Designing a nanobody against EthD

A glycine in a helix is an unusual landmark: with no side chain, it leaves the backbone open to an approaching protein. One lies at the heart of our site on EthD, the bacterial ethyl tert-butyl ether degradation protein.

Here is the target: MPMTLQVLYPTEGGTSFDYAYYTGKHMEIVTEHMSAHFDSVLVTRGLAGGPDTPPGFHAVATFTFADQAALDACLAAAGPAVGDIPNFYSGQPQMLIGEQIG

Our binder starts as this 119-residue nanobody: QVQLQESGGGLVQAGGSLRLSCAASERISSFDLMGWYRQAPGKEREFVATITSRGITDYADSVKGRFTISRDNAKNTVYLQMNSLKPEDTAVYYCAAWDFGSPRILDYWGQGTQVTVSS

Every structure and outcome here is a model's prediction, and none comes from an experiment. Numbering runs sequentially along each chain, without an antibody scheme.

That glycine is the target's G79. The binder's Y37 hydrogen-bonds to its backbone, while the CDR3 loop reaches from the target's V82 and G83 across to P93 and M95. Each trial makes substitutions in the current lead, the best binder so far.

Is binding diminished by F100→M, in CDR3, where phenylalanine rests on the target's V82 and M95? No, predicted binding is about the same, and the starting design remains the current lead. Methionine keeps only the M95 contact, but a long, flexible hydrophobic chain seems an adequate stand-in.

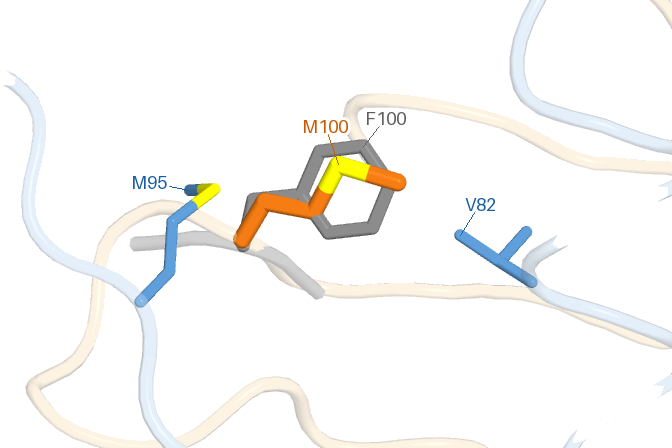
F100→M beside V82 and M95, with the old side chain gray, the new one orange and target residues blue. Dashes in these pictures mark polar contacts in a single prediction; only those that persist from model to model count as bonds in the text.

The binder's L33, in CDR1, lies against target G79, and D58, in CDR2, grazes target H33, A77 and P80. Is binding impaired by L33→P with D58→N? Yes, severely, in the prediction. No reliable pose emerges. Proline may distort the backbone, but we cannot separate the two substitutions.

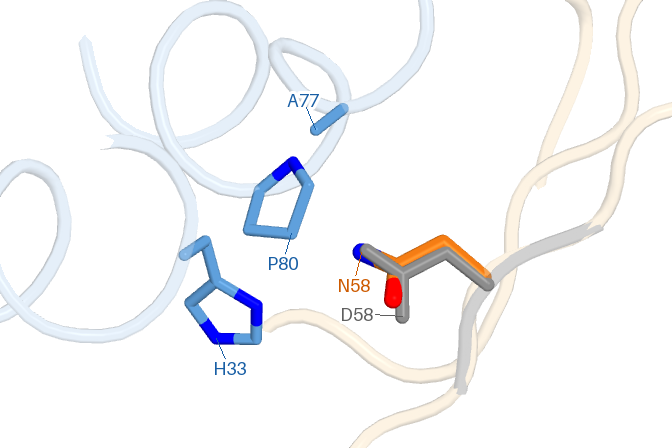
D58→N, overlaid on the earlier pose, near target H33, A77 and P80.

Does recognition improve with L33→S, again facing target G79, plus I56→V, where CDR2 brushes target A76? No, predicted recognition worsens. The pose is again uncertain, so the loss of hydrophobic surface is only a possible explanation.

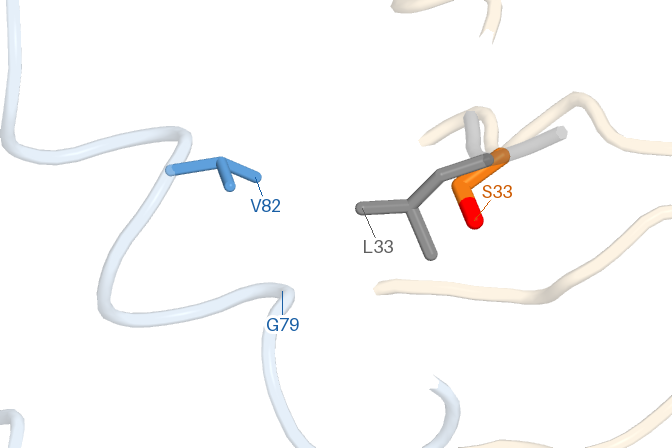
L33→S, overlaid on the earlier pose, near target G79 and V82.

In CDR3, W98 covers the target's V82 and G83. Does W98→F weaken or strengthen the association? It greatly strengthens the modelled association, and this variant becomes the current lead. Phenylalanine keeps both contacts, while the framework's E44 and F47 gain contacts with target N87 and H33, respectively. Perhaps the smaller ring lets the binder settle more snugly on the helix.

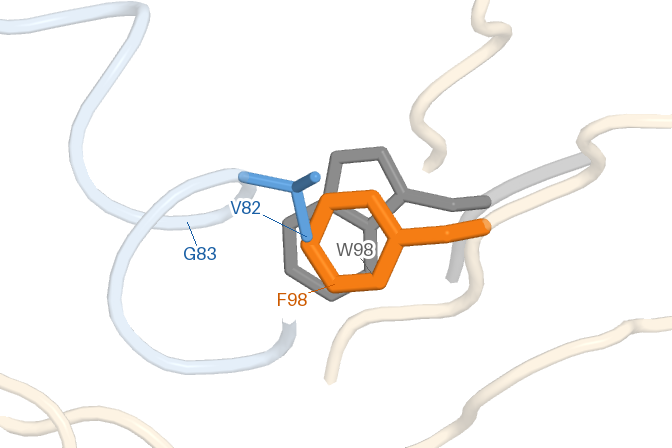
W98→F beside target V82 and G83.

Is binding diminished by P103→S, where the CDR3 backbone hydrogen-bonds to that of target M95? No, it is predicted to be enhanced, and we carry serine forward. The bond persists, and the binder's I105 now reaches target V82. Releasing proline's constraint may help the loop fit.

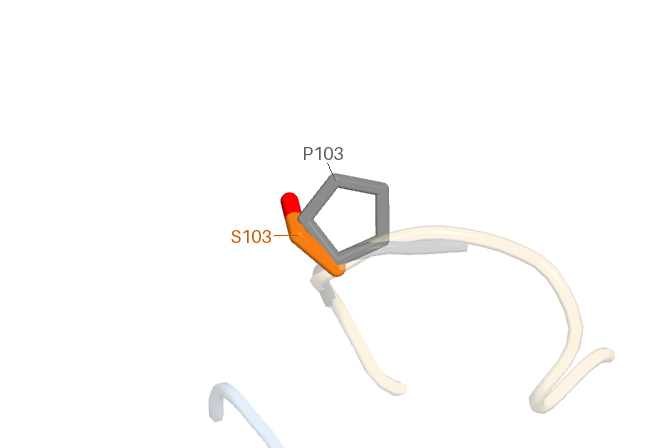
P103→S, with no target residue close enough to be drawn.

Return to the binder's D58, lightly touching target H33, A77 and P80. Is binding impaired by D58→N together with L106→K, where CDR3 skims target Q92? Yes, computed binding is impaired. Both new residues remain marginal, and the binder's I105 loses target V82. The loop may have shifted, though neither substitution can be singled out.

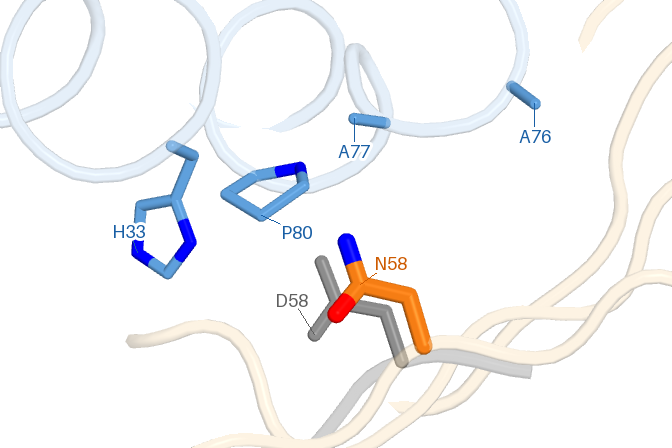
D58→N near target H33, A76, A77 and P80.

Does T52→M, at a CDR2 position resting on target A76, confer improved recognition? No, modelled recognition worsens. Methionine still meets A76, but the binder's I105 and W109 lose target V82 and P86, respectively. The cost may therefore lie in how the rest of the binder sits.

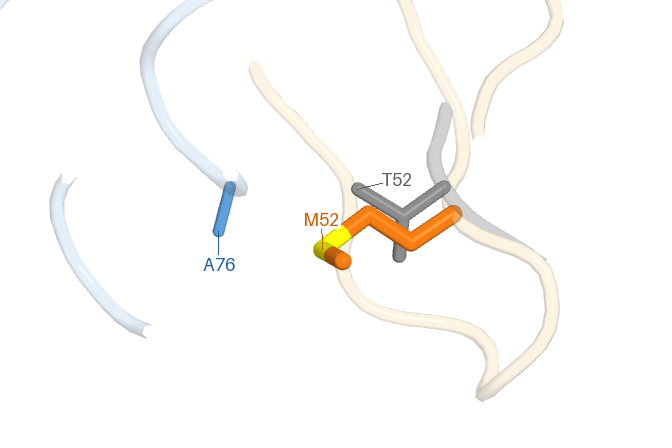
T52→M beside target A76.

Nearby in CDR2, T50 sits against target G79. Does T50→R weaken or strengthen the association? It sharply weakens the predicted association. Arginine hydrogen-bonds to the backbone of target A76 but gives up the fit against G79. A long, charged chain probably suits this close approach poorly, even with a new bond.

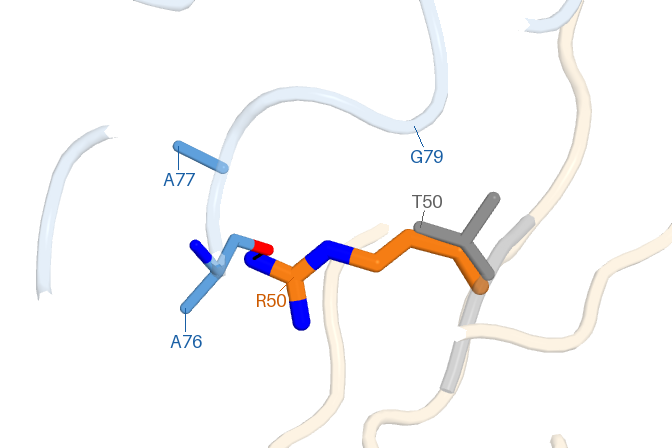
T50→R near target A76, A77 and G79.

Is binding diminished in the L106→I variant, given that leucine only grazes target Q92? No, it is expected to be about the same, and the current lead stands. Isoleucine is just as peripheral, which may explain why. A new hydrogen bond from binder D58 to target H33 brings no evident benefit.

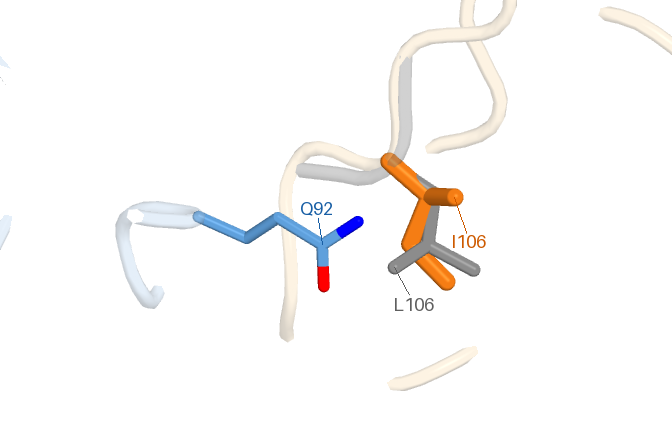
L106→I near target Q92.

Is binding impaired by F98→L, replacing the ring over target V82 and G83? Yes, predicted binding is greatly impaired. Leucine holds V82 but loses G83, and the binder's I105 slips off V82. A flat ring likely covers the bare glycine backbone better than a branched chain can.

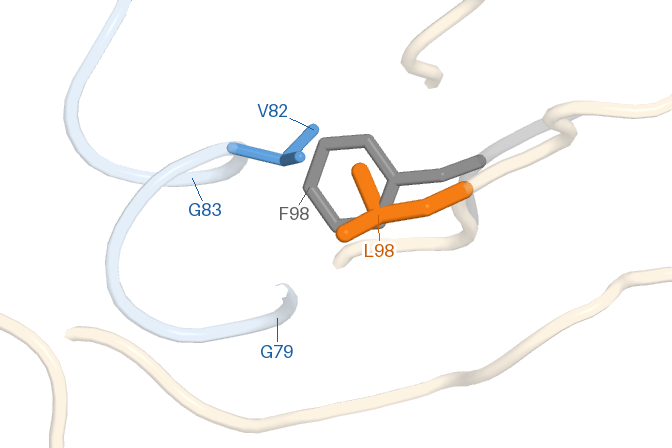
F98→L near target G79, V82 and G83.

Does T52→Y, replacing the threonine on target A76, improve recognition? No, computed recognition is essentially unaffected, so threonine stays. Tyrosine contacts target L75 as well as A76. There seems to be room here, so size alone cannot explain methionine's result.

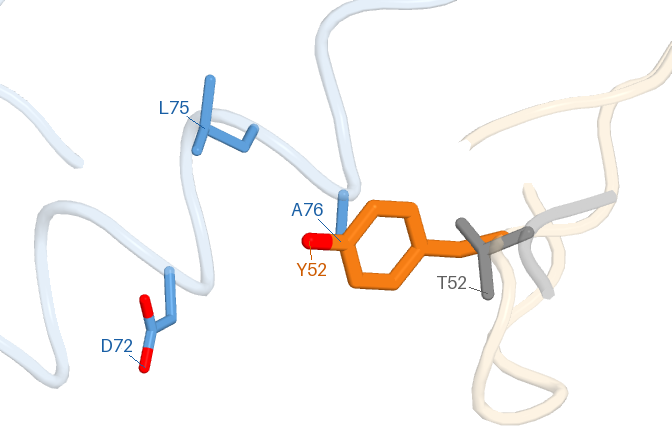
T52→Y near target D72, L75 and A76.

In CDR3, R104 forms a salt bridge with target E12, hydrogen-bonds to the backbone of Q92 and leans on Q94. Its neighbour I105 contacts target V82, P93 and M95, with a backbone bond to P93. Does R104→P with I105→F weaken or strengthen the association? It weakens it greatly, according to the model. Proline retains only glancing contacts, phenylalanine loses V82, and the binder's S103 loses its bond to M95. Lost polar contacts and a distorted loop could both contribute, and either substitution may be responsible.

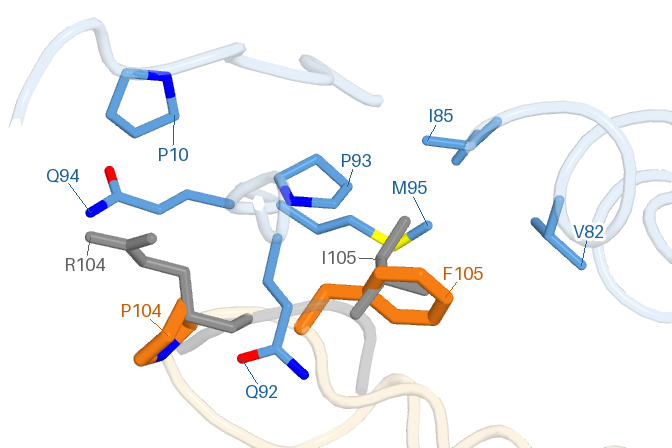
R104→P and I105→F among target P10, V82, I85 and Q92 through M95.

Is binding diminished by I105→M alone, at that same meeting point of target V82, P93 and M95? Yes, predicted binding is diminished. Methionine keeps all three contacts and the backbone bond, so these do not explain the result. Isoleucine's stiffer, branched shape may simply fit better.

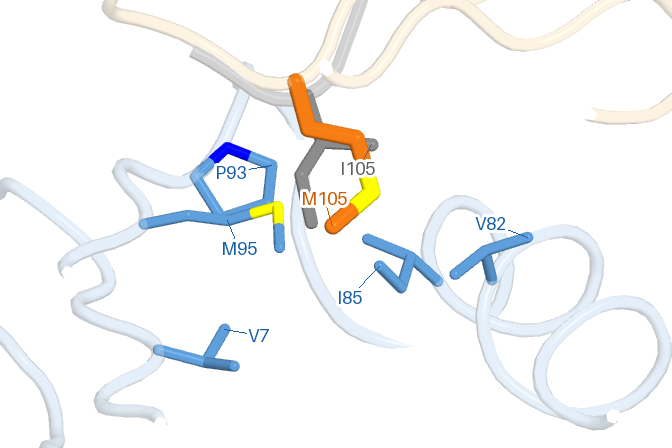
I105→M among target V7, V82, I85, P93 and M95.

The binder's R54, in CDR2, has no lasting contact with the target, while S103 bonds through its backbone to target M95. Is binding impaired by R54→S with S103→G? Not at all; predicted binding is enhanced, and both join the current lead. Serine 54 likewise makes no steady contact, glycine keeps the bond, and the binder's I105 gains target I85. Glycine's flexibility may let the loop nestle closer, but neither substitution is tested alone.

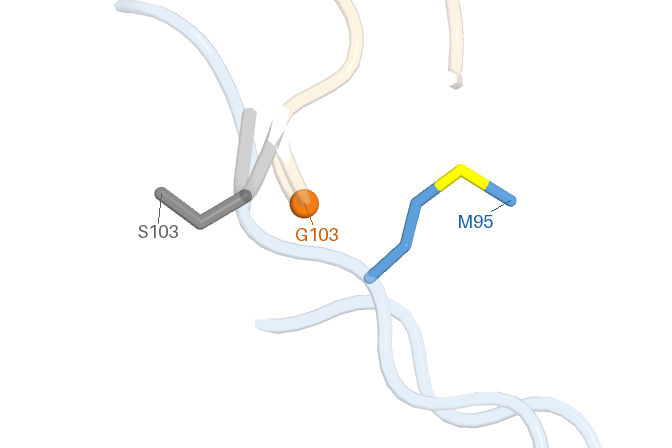
S103→G beside target M95.

By now the binder's L33 only skims the target helix around G79, and D107, in CDR3, brushes target P86 and Q92. Does L33→M with D107→Y confer improved recognition? No, modelled recognition worsens. Yet methionine meets target A76 and G79, while tyrosine lies against target I85, P86 and P93 and hydrogen-bonds to the backbone of G91. These added contacts leave the decline unexplained.

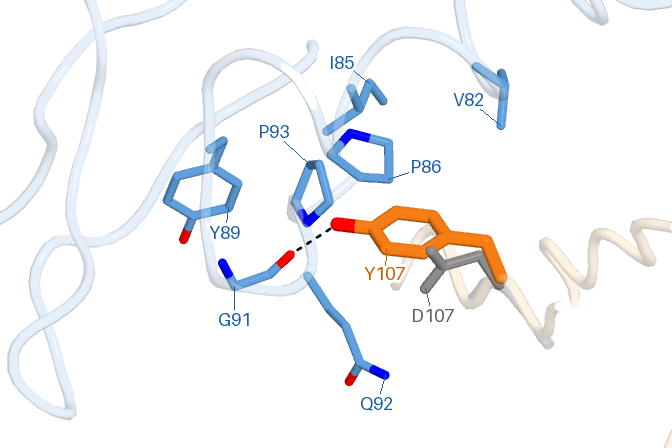
D107→Y near target residues including I85, P86, G91 and P93.

Does F100→I, replacing the ring on target V82 and M95, weaken or strengthen the association? It weakens the computed association. Isoleucine only grazes target L75 and M95. Since methionine keeps the M95 contact and is tolerated, reach probably matters more here than aromaticity.

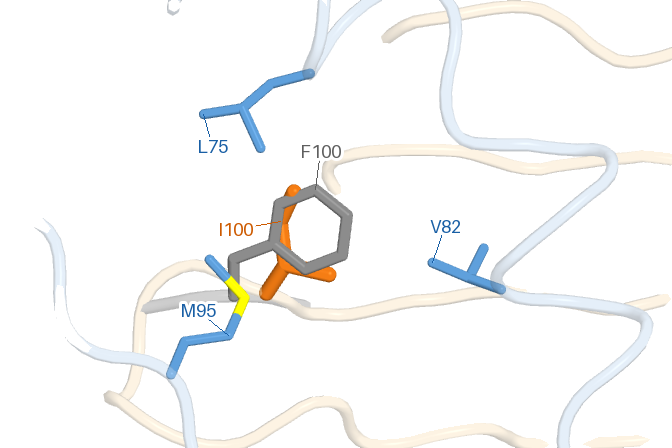
F100→I near target L75, V82 and M95.

Is binding diminished by F98→R, where phenylalanine covers target V82 and G83? Yes, predicted binding falls drastically. The variant cannot be placed with confidence, but burying a charge against this nonpolar patch is plausibly costly.

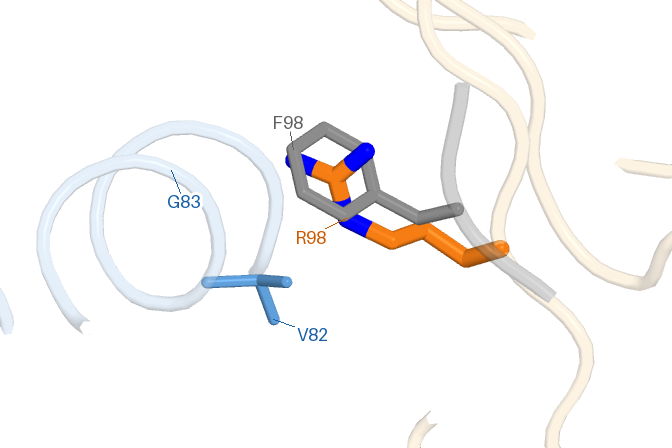
F98→R near target V82 and G83.

The best design overall carries R54→S, W98→F and P103→G, the last reached through serine. It has a confidently modelled interface and is predicted to bind far better than the start.

Its sequence is: QVQLQESGGGLVQAGGSLRLSCAASERISSFDLMGWYRQAPGKEREFVATITSSGITDYADSVKGRFTISRDNAKNTVYLQMNSLKPEDTAVYYCAAFDFGSGRILDYWGQGTQVTVSS

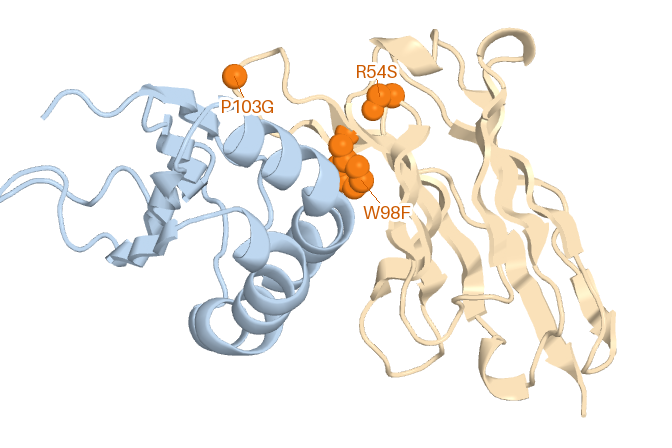
The final complex, with the target pale blue, the binder pale orange and side chains that differ from the start as orange spheres.

So what does this target want? Over its G79, V82 and G83, the predictions favor a close, flat fit: phenylalanine at binder position 98, ahead of tryptophan, leucine or arginine, and compact threonine over arginine at 50. The framework's Y37, E44, R45, F47 and W109 supply surrounding contacts, although no trial tests them.

Along the target's Q92 to M95, the predictions favor backbone hydrogen bonds supported by hydrophobic side chains. In the binder, that means phenylalanine or methionine at 100, a small, flexible residue at 103 and isoleucine at 105. Arginine at 104 is worth keeping, though it is replaced only in a pair and its salt bridge is absent from the final model. The predictions argue against long, charged side chains facing the helix's glycines, against shortening the reach of position 100, and against assuming that more contacts make a better binder.